User: The target is a molecular chaperone from Enterobacterales: MKKNTWIKISALSFAILASASQAESGTTPSVQEQMNGLADLIGSAAFLRDHCGVADIPANKSLSMIAIVTAMDMGWDSREYYPNGESTGMYNAKLDQMGQKVEQSITVDGADVSGTCQSLAANQHIAAFVALAKARG

The starting design is a 66-residue minibinder: SPLKYSEEVIDLFDLFLKIFFDGVDKGYTEEEILELIKENGVITPDNKDFFIKRFKILMEKAKASQ

How does it sit?

Expert: The structures and binding outcomes here are all computed, not measured. The binder's opening loop runs along target Arg136, while its first and third helices cover a hydrophobic patch around target Met65, Val69 and Met72. Salt bridges to target Lys61, Asp73 and Arg79 border the patch. This design is our initial baseline.

User: Binder Tyr5, in the loop, touches target Met65, Ile66 and Arg136; binder Asp25, in the first helix, pairs with target Arg79. Does tryptophan in place of Tyr5, with glutamate in place of Asp25, improve binding, or is it a liability?

Expert: It's a large predicted liability, with no reliable pose. The bigger ring or longer acid may fit poorly, but their effects can't be separated.

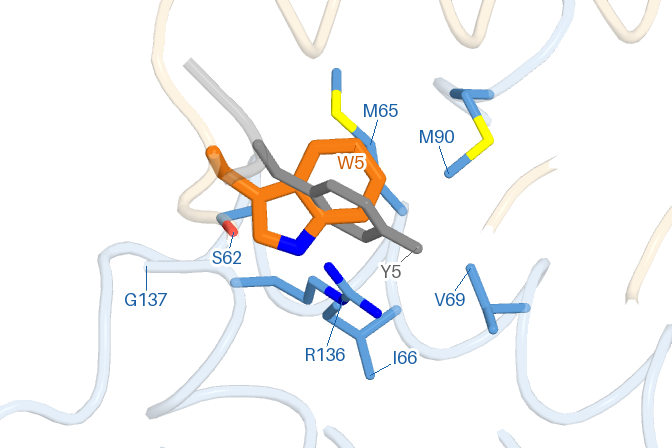
Tryptophan (orange) in place of Tyr5 (gray), with target Met65, Ile66 and Arg136 (blue). Throughout, dashed lines are the polar contacts of just the one model drawn; the text goes by what most predictions agree on, which may be fewer bonds.

User: Binder Lys18, in the first helix, makes a backbone hydrogen bond to target Ser87. In which direction does histidine in place of Lys18, with leucine in place of Tyr5, push binding?

Expert: Downward, in the prediction. Leu5 keeps tyrosine's backbone hydrogen bond with target Arg136 but loses target Met65, and His18 only grazes target Thr88. Binder Phe13 and Asp14 also lose contacts, suggesting looser packing.

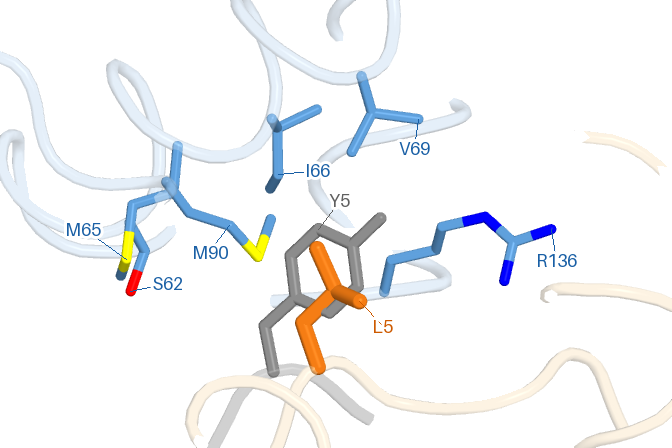
Leucine in place of Tyr5, with target Met65, Ile66 and Arg136.

User: Binder Pro2 rests on target Arg136, and the first helix's Phe13 on target Met65, Ile68, Val69 and Met72. Describe the binding consequence of glutamate in place of Pro2 and methionine in place of Phe13.

Expert: Decline, predicted to be large. The binder shifts, Glu2 has no lasting contact, Met13 touches target Met90 instead, and the loop loses hydrogen bonds. Removing the ring from the patch may be responsible, though Glu2 could contribute.

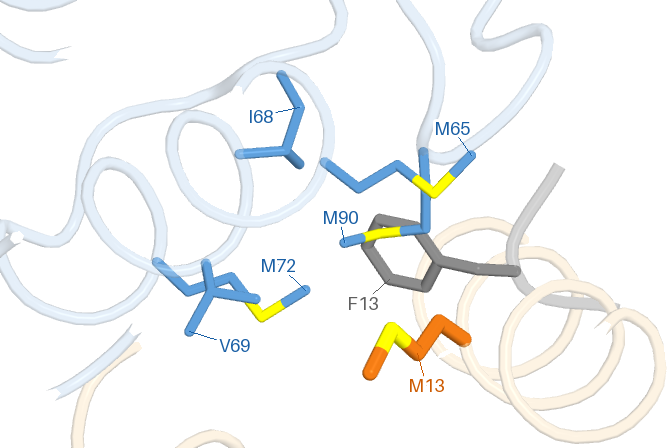
Methionine in place of Phe13, with target Met65, Met72 and Met90.

User: Binder Phe21, in the first helix, lies against target Arg79. Indicate whether leucine in place of Phe21 raises, lowers or preserves binding.

Expert: It lowers predicted binding sharply, leaving no dependable pose. A flat aromatic face probably suits arginine better than a branched chain does.

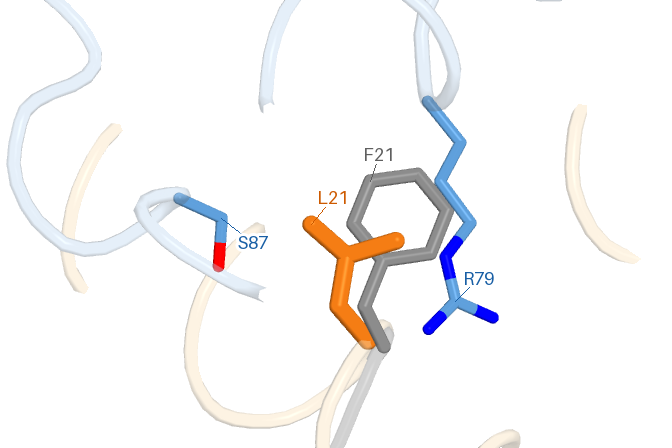
Leucine in place of Phe21, overlaid on the baseline pose, with target Arg79 and Ser87.

User: Binder Leu3 hydrogen-bonds through its backbone to target Arg136. Is proline in place of Leu3, with tyrosine in place of Phe13 on the patch, a gain or a loss?

Expert: Seemingly a loss, as modelled. Pro3 merely brushes the target. In a shifted pose, Tyr13 hydrogen-bonds to target Ser78 and leaves target Met65 and Val69. The hydroxyl may pull the ring away, or proline may distort the loop.

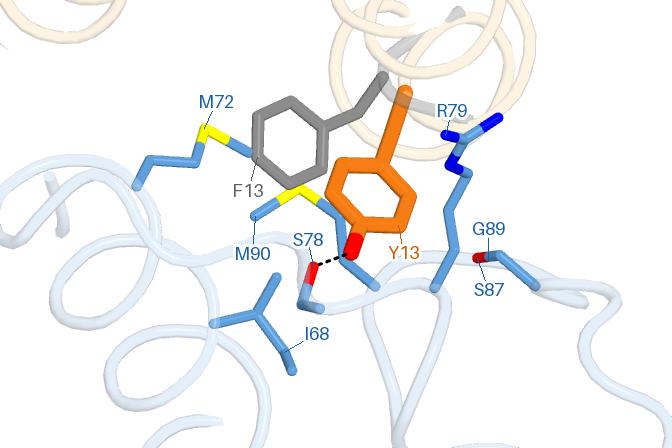
Tyrosine in place of Phe13, the old binder overlaid on the new pose, with target Ile68, Met72 and Ser78.

User: Binder Glu7, early in the first helix, forms a salt bridge with target Lys61. Does phenylalanine in place of Glu7 improve binding, or is it a liability?

Expert: It's a severe predicted liability, and the binder's placement becomes uncertain. A nonpolar ring probably suits this charged edge poorly.

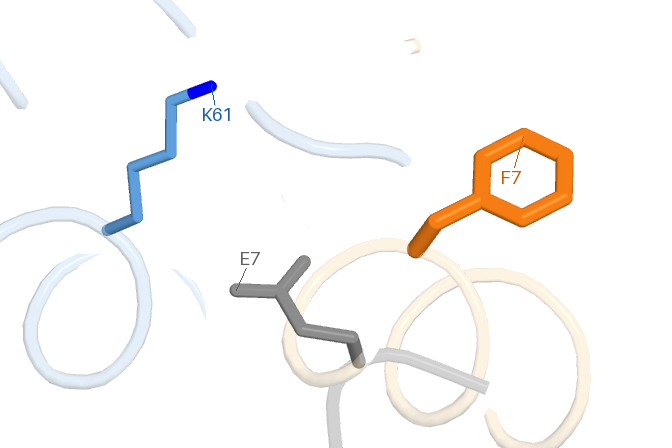
Phenylalanine in place of Glu7, with target Lys61.

User: Binder Ser1 has no stable target contact. In which direction does glutamine in place of Ser1 push binding?

Expert: Nowhere; predicted binding stays about level. Gln1 is also free of the target, which may explain this despite added contacts elsewhere. The substitution isn't kept.

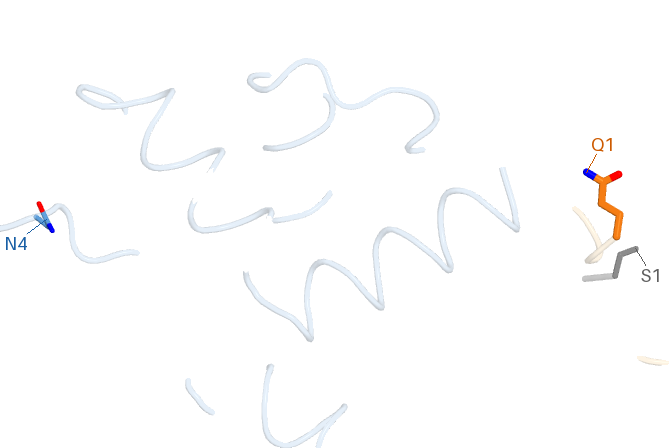
Glutamine in place of Ser1, with target Asn4.

User: Binder Asp14, in the first helix, touches target Gly89 and Met90 and hydrogen-bonds to target Tyr91's backbone. What follows from isoleucine in place of Asp14?

Expert: Decline, a steep one in the prediction, with no trustworthy pose. A branched hydrophobic group may fit badly against this target loop's polar backbone.

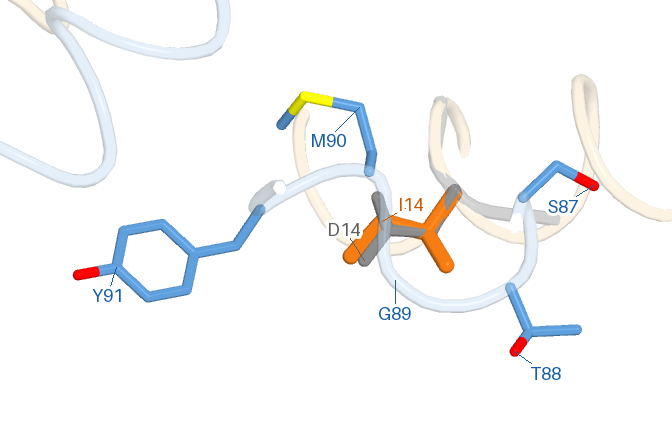
Isoleucine in place of Asp14, overlaid on the baseline pose, with target Gly89, Met90 and Tyr91.

User: Binder Pro2 touches target Arg136, and the first helix's Leu17 touches target Tyr82. Is leucine in place of Pro2, with methionine in place of Leu17, a gain or a loss?

Expert: Seemingly neither; it's a predicted wash, and the baseline stands. Leu2 adds target Ala135, and Met17 adds target Met72 and Gly89. Binder Asp14 loses its hydrogen bond and some packing, perhaps offsetting those gains.

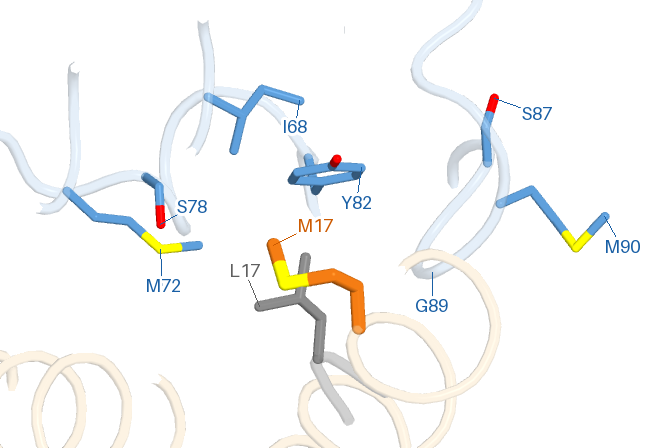
Methionine in place of Leu17, with target Met72, Tyr82 and Gly89.

User: Binder Phe21 meets target Arg79, and the third helix's Phe50 covers target Met65 and Val69. Does alanine in place of Phe21, with leucine in place of Phe50, raise, lower or preserve binding?

Expert: It greatly lowers predicted binding, and no clear pose emerges. Losing the Phe21 ring could suffice, as the earlier leucine there suggests, so the cost of Leu50 is unknown.

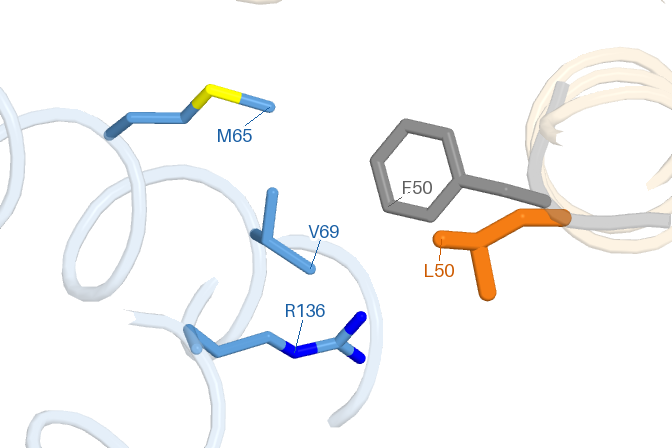
Leucine in place of Phe50, overlaid on the baseline pose, with target Met65 and Val69.

User: Binder Ile10, in the first helix, touches target Lys61 and Met65; binder Ser65, ending the third, has no steady partner. Does valine in place of Ile10, with lysine in place of Ser65, improve binding, or is it a liability?

Expert: It improves predicted binding, and both substitutions enter the baseline. Val10 still touches target Met65, while Lys65 forms salt bridges with target Asp77 and Glu80. That charge pairing plausibly helps, though neither substitution is tested alone.

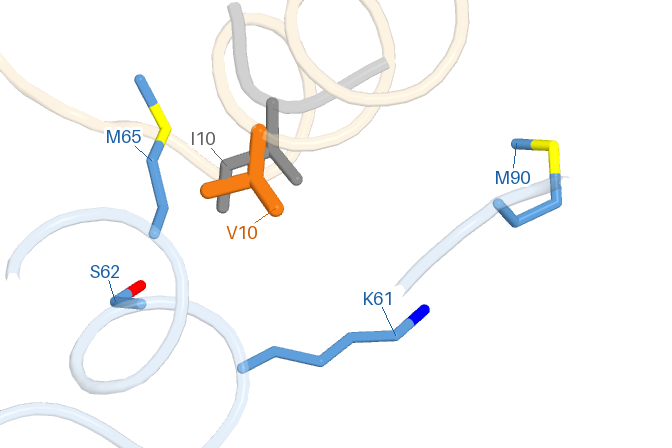
Valine in place of Ile10, with target Lys61 and Met65.

User: Binder Lys18 now grazes target Gly89, while the third helix's Arg54 lies on target Met72 and pairs with target Asp73. Which way do leucine in place of Lys18 and lysine in place of Arg54 push binding?

Expert: Far downward, as computed, with no settled pose. Lysine keeps the charge but may lack arginine's reach and flat surface; Leu18 could also be responsible.

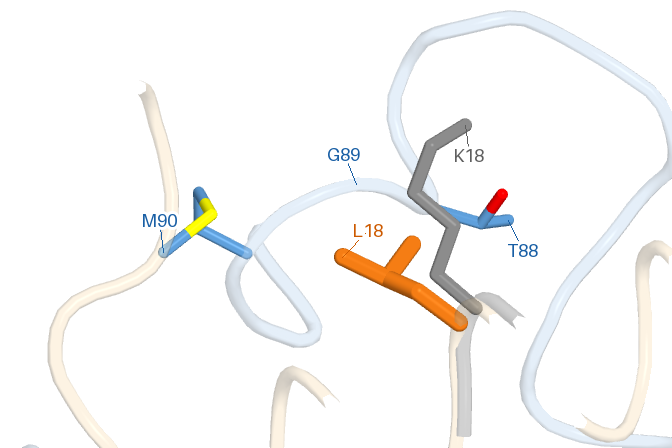
Leucine in place of Lys18, overlaid on the baseline pose, with target Thr88, Gly89 and Met90.

User: Binder Ile57, in the third helix, skims target Met72 and Asp73. What is the binding consequence of threonine in place of Ile57?

Expert: None, or nearly none, in the prediction. Thr57 still skims target Met72, so this position seems peripheral. The baseline keeps isoleucine.

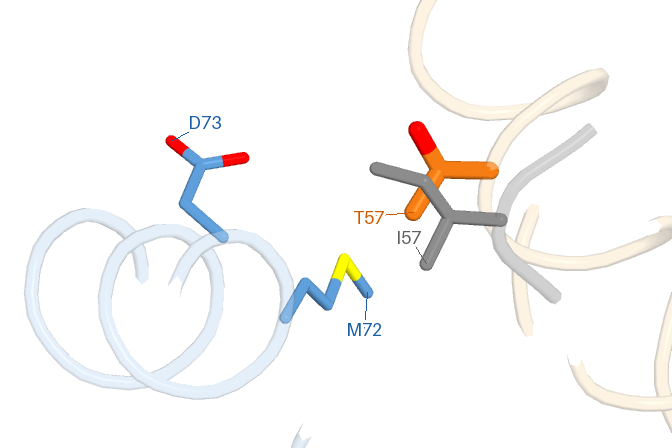
Threonine in place of Ile57, with target Met72 and Asp73.

User: Binder Lys4, in the loop, hydrogen-bonds to target Ala135's backbone and leans on target Arg136. Indicate whether isoleucine in place of Lys4 raises, lowers or preserves binding.

Expert: It lowers expected binding drastically, leaving no convincing placement. Isoleucine's side chain cannot donate that hydrogen bond, which may help anchor the loop.

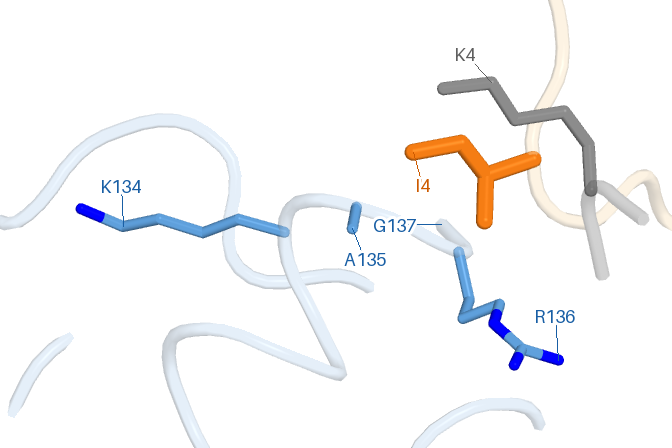
Isoleucine in place of Lys4, overlaid on the baseline pose, with target Ala135 and Arg136.

User: Binder Arg54 contacts target Met72 and Asp73. Is tyrosine in place of Arg54 a gain or a loss?

Expert: Seemingly a gain in predicted binding, and it joins the baseline. Tyr54 lies against target Val69, Met72 and Asp73 and hydrogen-bonds to that aspartate, while binder Lys53 takes over the salt bridge. The ring probably extends the hydrophobic packing without leaving the acid unpaired.

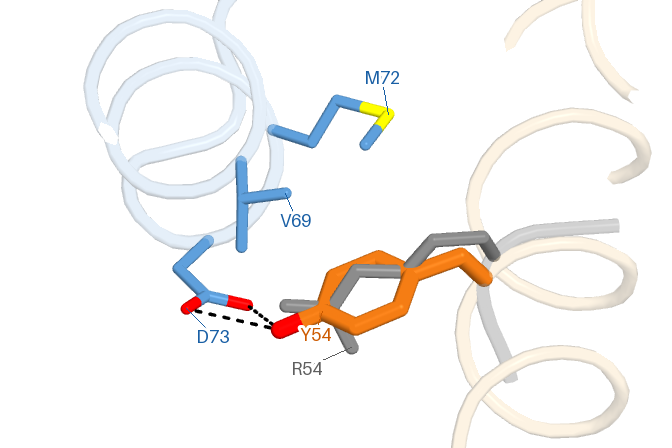
Tyrosine in place of Arg54, with target Val69, Met72 and Asp73.

User: Given that packing and hydrogen bond, does phenylalanine in place of Tyr54 improve binding, or is it a liability?

Expert: It's a major predicted liability, with no credible pose. Only the hydroxyl is removed, suggesting that its bond to target Asp73 matters.

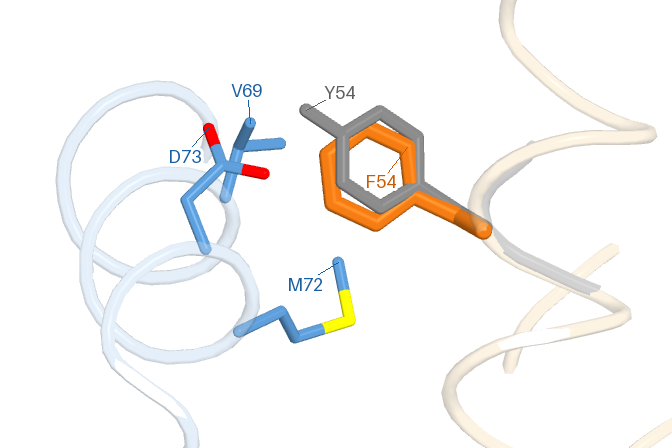
Phenylalanine in place of Tyr54, overlaid on the baseline pose, with target Val69, Met72 and Asp73.

User: Which design comes out best?

Expert: The one carrying Val10, Tyr54 and Lys65, with a confidently modelled interface and far better predicted binding than the start: SPLKYSEEVVDLFDLFLKIFFDGVDKGYTEEEILELIKENGVITPDNKDFFIKYFKILMEKAKAKQ

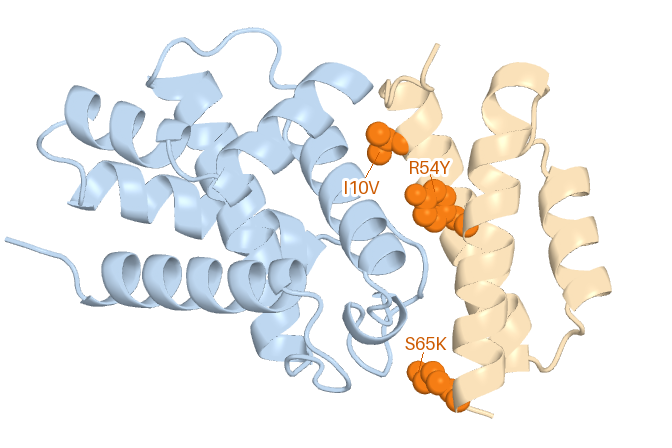
The final complex, with the target pale blue, the binder pale orange and side chains that differ from the start as orange spheres.

User: What does this target want from a binder?

Expert: The predictions favor hydrophobic cover for target Met65, Val69 and Met72, supplied here by binder Tyr5, Val10, Phe13 and Phe50, although those positions only change alongside others. Single substitutions argue more directly for an aromatic ring at binder position 21 against target Arg79, and for tyrosine at binder position 54, combining packing with a hydrogen bond to target Asp73.

Around that core, they favor polar partners: binder Lys4 by target Ala135, binder Asp14 by target Met90 and Tyr91, and possibly binder Lys65 by target Asp77 and Glu80. Acids face the target's Arg79 and Lys61, which in the final design pair with binder Asp25 and Asp11 respectively, the latter rather than Glu7.

They disfavor shrinking the binder's interface rings, dropping the Tyr54 hydroxyl, or putting hydrophobic side chains in place of binder Lys4, Glu7 or Asp14.